User: The target is a type III secretion system chaperone from Burkholderiales.

Target sequence: MPSSPRPAPLLEHVDTLLKALTDSRRGSTVLRVNDTRVLLRPRDNEPKLVMQAHICALPRHSGPRASLCEALLMGNTRLGDSDRLGIEPTENAAVYQRVVDIELDADALGQEVWDLIDAAEQFRHGLGRD

Starting binder: FFNNDADDYGPESPEDEIENARLIKLILSELKEIFGPDELERFEEIFKKFSTKKLRKMLKLARDFREVYLENR

Here is the predicted structure of the unmutated complex.
């Protein structure tokens, strides 16, 4: 249940965001906001940060799995160049990925994380996977 | 105003039928490492309804989809 303004919860955790930003420049780290997992990692040989918000686990049965994967693939037709819907194979999960400039500060990171979570939640809700 | 949903009809000529079949094979080939036969069959049914323009866009998106998958392995 989203009950608070998005910027206020992230602003209350500035030290956490700064630590996440520092850790993500060295390797992957996970940030949790309102029970949503966001993976942060640097992209090899580019000044970019990859952010992946968890949408949902992929279904085990082929029918529902195919339907979800169809929605992910088709959803990409509506996204800009920095955004991707995809599959994270290690956790067998649908993810919403955004690539941003690694030179962002903590305030910008907080805003990007919140926007990413909102996009992932909107997509998950559209799939009926609240 | 242009809407991608308005472009979803399939080939309009015999030449388009040939090109669409080629594009569909390429798209499914990009997705084979990720999906099983049931998913691929469903995708093929969907792609047969697409225009050539939409299939070319879908080929790029399938390659990007595959790259995200492989990048995370």
């Amino acid at each position: 249940m989203p009950s608070s303004p998005r910027p206020a919860p992230l602003l209350e955790h500035v030290d956490t965001l700064l630590k996440a930003l520092t850790d993500s420049r060295r390797g992957s780290t996970v940030l949790r906001v309102n029970d949503t997992r966001v993976l942060l990692r640097p992209r090899d040989n580019e000044p970019k940060l990859v952010m992946q918000a968890h949408i949902c686990a992929l279904p085990r049965h082929s029918g529902p799995r195919a339907s979800l994967c169809e929605a992910l693939l088709m959803g990409n037709t509506r996204l800009g160049d920095s955004d991707r819907l995809g599959i994270e194979p290690t956790e067998n999960a649908a993810v919403y990925q955004r690539v941003v400039d690694i030179e962002l500060d903590a305030d910008a990171l907080g805003q990007e994380v919140w926007d990413l979570i909102d996009a992932a939640e909107q997509f998950r809700h559209g799939l009926g996977r609240d | 105003f242009f809407n991608n949903d308005a472009d979803d009809y399939g080939p309009e000529s015999p030449e388009d039928e040939i090109e669409n079949a080629r594009l569909i094979k390429l798209i499914l080939s990009e997705l084979k490492e990720i999906f099983g036969p049931d998913e691929l069959e469903r995708f093929e049914e969907i792609f047969k309804k697409f225009s050539t323009k939409k299939l070319r866009k879908m080929l790029k998106l399938a390659r990007d989809f595959r790259e995200v998958y492989l990048e995370n392995r």

Expert: All structures and binding outcomes here are predictions drawn from a modelled interface, not measurements.

User: What does R42L do to the binder?

Expert: This candidate is predicted to bind much more weakly. In the binder's second helix, R42 lies against target A66 and S67, hydrogen-bonds to S67 and forms a salt bridge with E70. Leucine cannot make those polar links, which may be why it yields no reliable bound structure. The starting binder remains the parent, the best design so far.

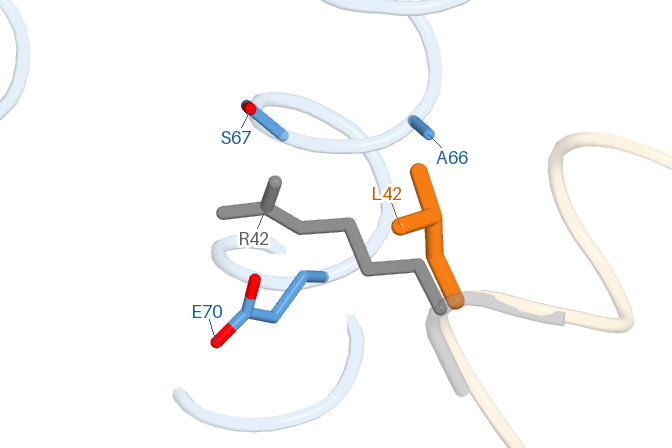
R42L is shown beside target A66, S67 and E70, with the old side chain gray, the new one orange and target residues blue. Only one of the repeated predictions is pictured each time, with dashes for its possible hydrogen bonds; the discussion ignores those that don't recur across predictions.

User: How does F35G fare?

Expert: The modelled interface deteriorates sharply. F35 reaches from a binder loop to target C69 and I87, while the glycine candidate has no dependable placement. Removing the ring probably costs hydrophobic contact and loosens the loop.

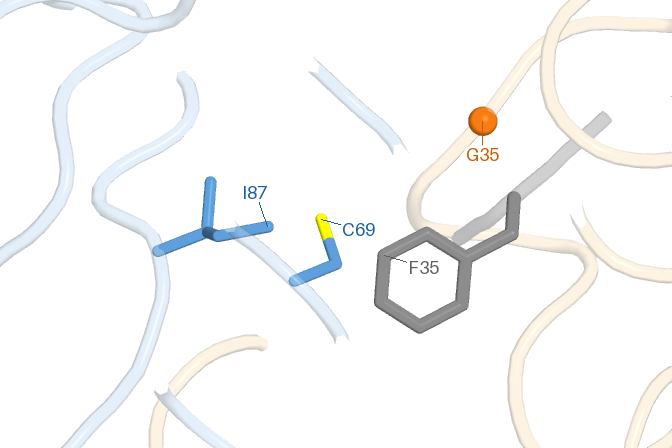
F35G is shown with target C69 and I87.

User: What about K57L?

Expert: Predicted binding is weaker, so lysine stays. K57, in the binder's third helix, only grazes target T77, and the leucine candidate's position on the target is uncertain. So light a contact does not explain the loss.

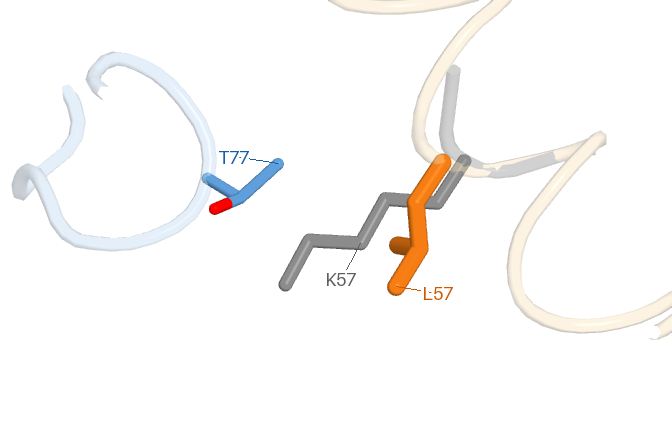
K57L is overlaid on the parent's pose near target T77.

User: And Y69F?

Expert: It is expected to bind more weakly than the parent. Binder Y69, in the third helix, rests on target I87 and P89. Phenylalanine keeps the ring but gives no trustworthy complex. The hydroxyl therefore seems to matter, although no target hydrogen bond accounts for it.

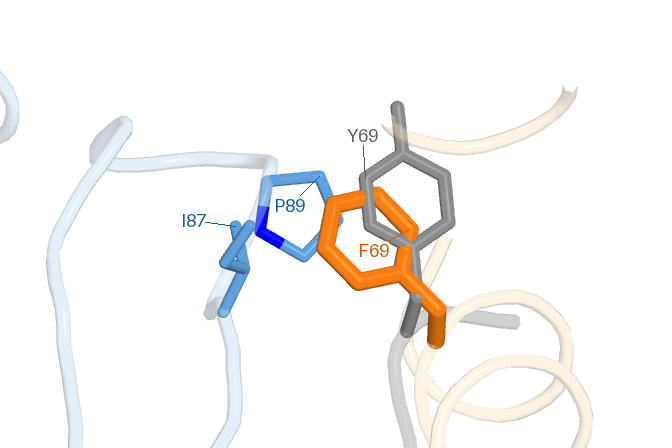
Y69F is laid onto the parent's pose beside target I87 and P89.

User: What happens with F47V?

Expert: The modelled interface deteriorates. F47, in the binder's second helix, meets target L73 and M74, whereas the valine candidate cannot be placed with confidence. Valine may be too short to reach this hydrophobic patch, and its branching suits a helix less well.

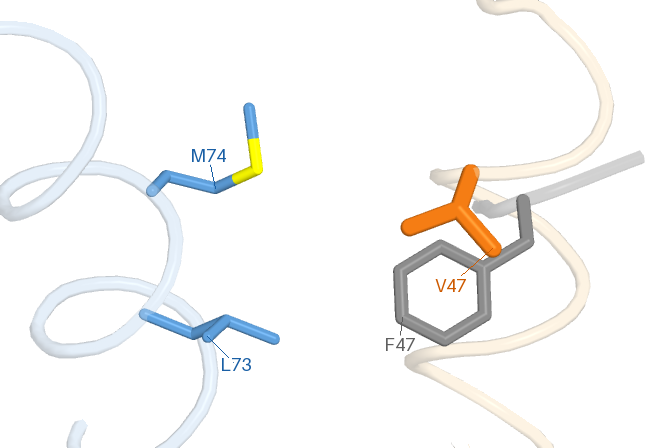
F47V appears with target L73 and M74.

User: How does R42Y compare?

Expert: This candidate is predicted to bind much more tightly and becomes the parent. Binder Y42 keeps contact with target A66, and exchanges arginine's S67 contacts and E70 salt bridge for packing and a hydrogen bond with E70. Elsewhere, binder E71 gains a hydrogen bond to target Q97, while binder N72 loses one to target R41. Taken with R42L, this suggests that the position needs a polar partner for E70, and benefits when a broad ring carries it.

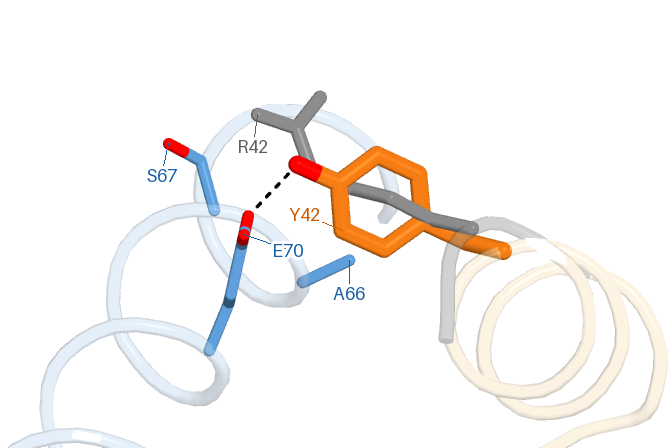
R42Y is shown with target A66, S67 and E70.

User: What does E71P do on that parent?

Expert: Expected binding becomes far weaker. E71, late in the binder's third helix, forms salt bridges with target R41, R43 and R84, besides its hydrogen bond to Q97. Proline removes the charge and may distort the helix, and no reliable complex emerges.

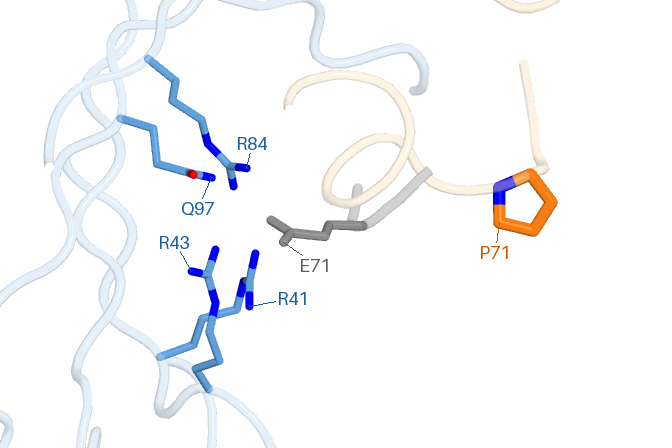
E71P is superimposed on the parent's pose with target R41, R43, R84 and Q97.

User: And Y69M?

Expert: The modelled interface deteriorates greatly. The parent sets its Y69 ring against target I87 and P89, but with methionine the binding arrangement is unresolved. Together with Y69F, this implies that hydrophobicity alone is insufficient, and that both the rigid ring and its hydroxyl may contribute.

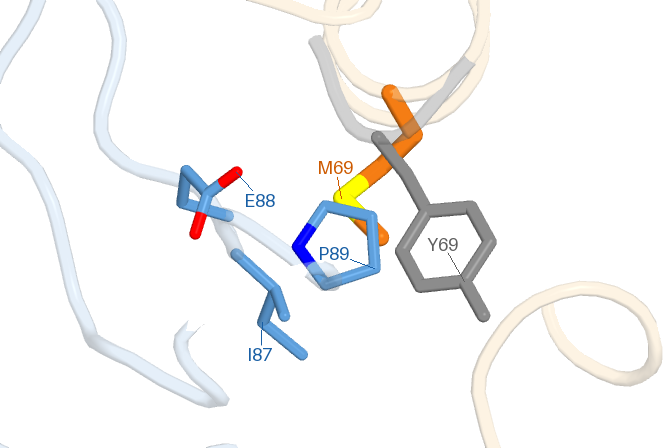
Y69M is overlaid on the parent's pose near target I87, E88 and P89.

User: What is the outcome of F65Q?

Expert: Much weaker binding is predicted. From the binder's third helix, F65 nestles among target L72, L73, L85, G86 and I87. The glutamine candidate finds no convincing fit, plausibly because a polar amide is costly to bury in such a nonpolar pocket.

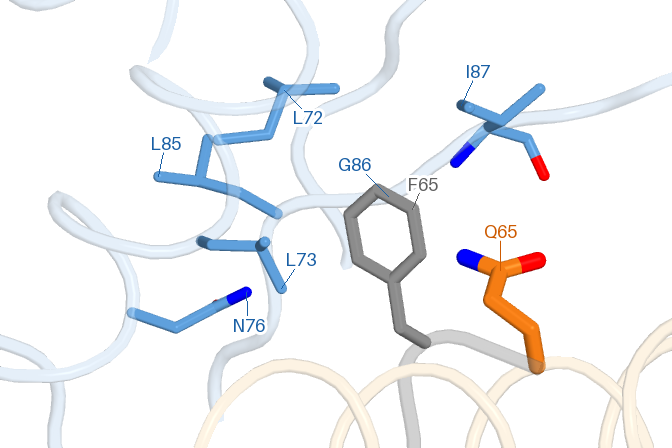
F65Q is shown among target L72, L73, N76, L85, G86 and I87.

User: How about E67Y?

Expert: It is predicted to bind far more weakly. Binder E67, also in the third helix, makes a salt bridge with target R84. Tyrosine leaves the bound structure in doubt, and the missing negative charge is a likely cause.

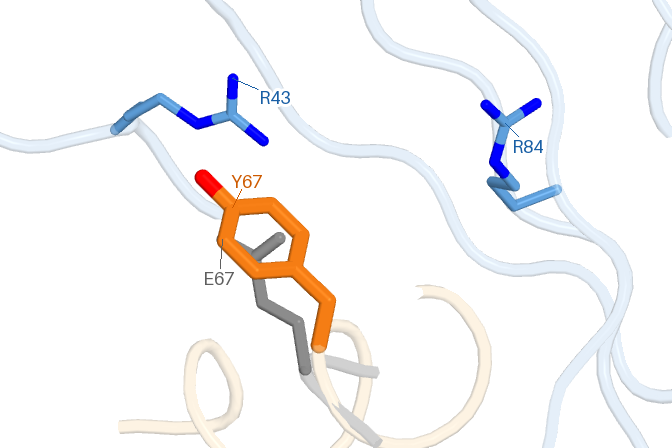
E67Y appears beside target R43 and R84.

User: What follows from N72Q?

Expert: The modelled interface deteriorates markedly. At the end of the binder's third helix, N72 hydrogen-bonds to target Q52 and touches E88. Glutamine offers the same amide on a longer arm, yet has no dependable placement. The extra carbon may push the amide out of register with its partner.

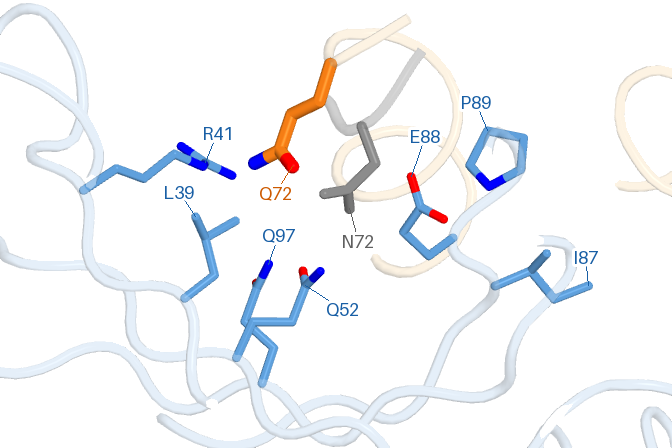
N72Q is laid onto the parent's pose amid target residues including R41, Q52, E88 and Q97.

User: And E67L?

Expert: Computed binding is much weaker. Where binder E67 pairs with target R84, leucine makes no lasting contact with the target. Both an aromatic and an aliphatic replacement fare badly here, which strengthens the inference that charge is what counts.

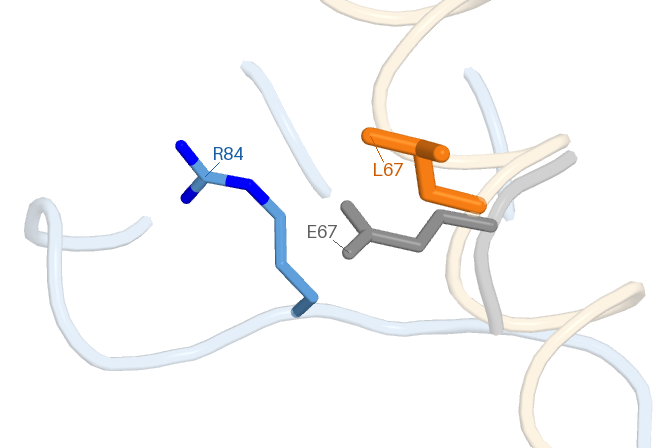
E67L is shown with target R84.

User: What does E71A give?

Expert: This candidate is expected to bind far more weakly. Alanine merely brushes target R41, giving up the salt bridges to R41, R43 and R84 and the hydrogen bond to Q97. Since alanine suits helices, the lost carboxylate is the simplest explanation for both this result and E71P. The parent still carries only R42Y.

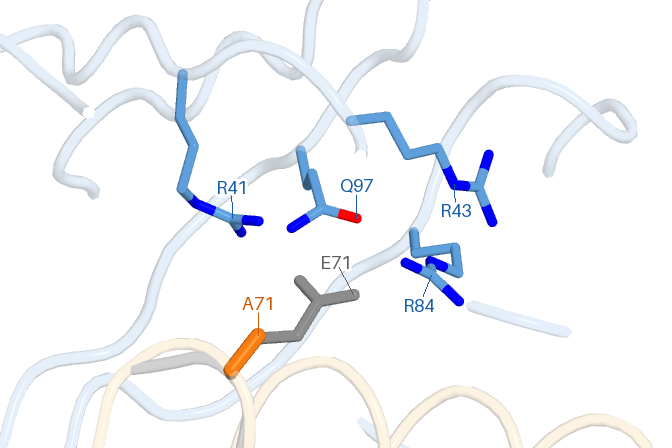
E71A appears with target R41, R43, R84 and Q97.

User: How does I46L fare?

Expert: The modelled interface improves, and I46L joins R42Y in the parent. Both side chains lie against target E70 from the binder's second helix. The new contacts arise nearby, where binder E39 meets target S62 and binder F43 meets target A66. Leucine branches farther from the backbone and generally favors helices, so it may let this segment settle more closely.

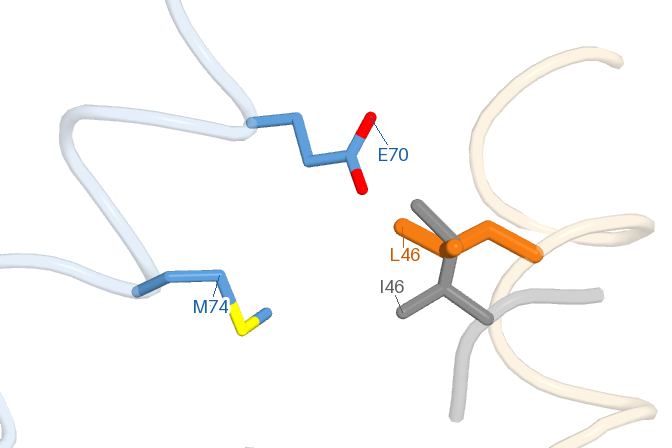
I46L is shown beside target E70 and M74.

User: What about R73F?

Expert: Predicted binding weakens, so arginine is kept. At the binder's C-terminus, either side chain leans on target P89, but the candidate loses the contact between binder F43 and target A66. A chain end may better suit a polar residue, though the local contacts do not explain that distant change.

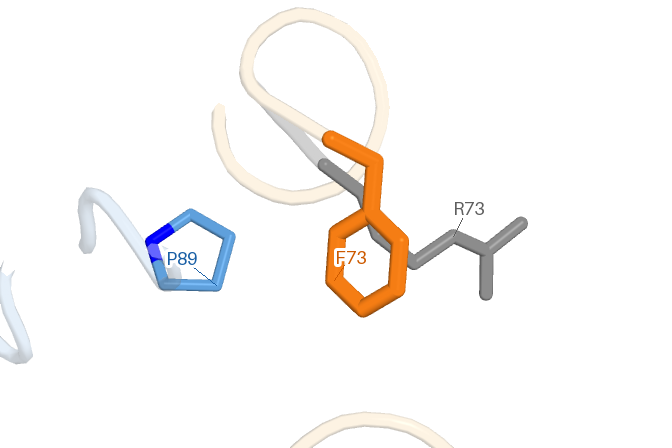
R73F appears next to target P89.

User: And L61A?

Expert: It is predicted to bind more tightly, and the replacement is carried forward. In the binder's third helix, alanine retains leucine's contacts with target N76 and T77 and adds a backbone hydrogen bond with N76. Binder N3 also gains a backbone hydrogen bond with target R78, while binder L31 and K54 reach target L73 and M74, respectively. The smaller side chain probably lets the surfaces draw closer.

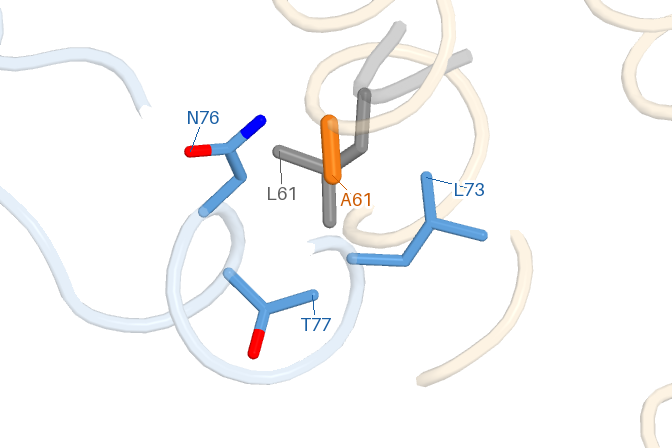
L61A is shown with target L73, N76 and T77.

User: Which design ranks highest overall?

Expert: The one combining R42Y, I46L and L61A. It is predicted to bind much more tightly than the starting binder, and its interface is modelled with confidence.

Its sequence: FFNNDADDYGPESPEDEIENARLIKLILSELKEIFGPDELEYFEELFKKFSTKKLRKMLKAARDFREVYLENR

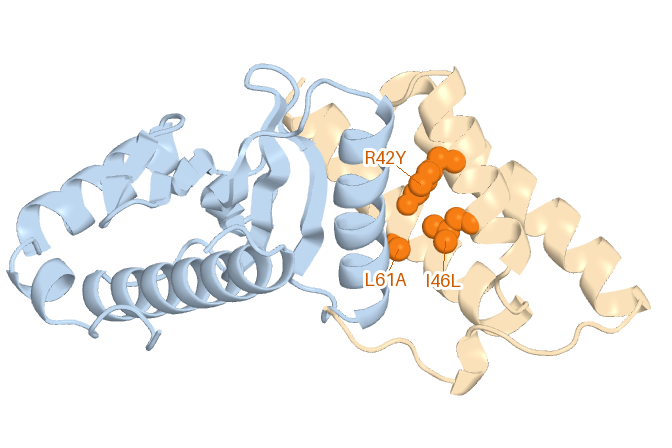
The whole final complex has the target in pale blue and the binder in pale orange, with side chains that differ from the start as orange spheres.

User: What does this target want from a binder?

Expert: The predictions favor aromatic side chains over the target's nonpolar surface: binder F65 in the pocket around target L72, L73 and I87, binder F35 on target C69 and I87, and binder Y69 on target I87 and P89. Binder F47 is also preferred to valine, although it is not among the final design's direct contacts.

Beside that surface, they favor glutamates at binder positions 67 and 71, facing the target's cluster of R41, R43 and R84, and asparagine's short amide at binder 72 for target Q52. Against target E70, the best tested pair is binder Y42, which both packs and hydrogen-bonds, and L46. Opposite target N76 and T77, a small alanine at binder 61 does better than leucine.

They disfavor stripping out the aromatic rings, neutralizing either glutamate or lengthening binder N72. Added hydrophobicity is no shortcut either, since leucine at binder 42 or 57 and phenylalanine at binder 73 all weaken predicted binding.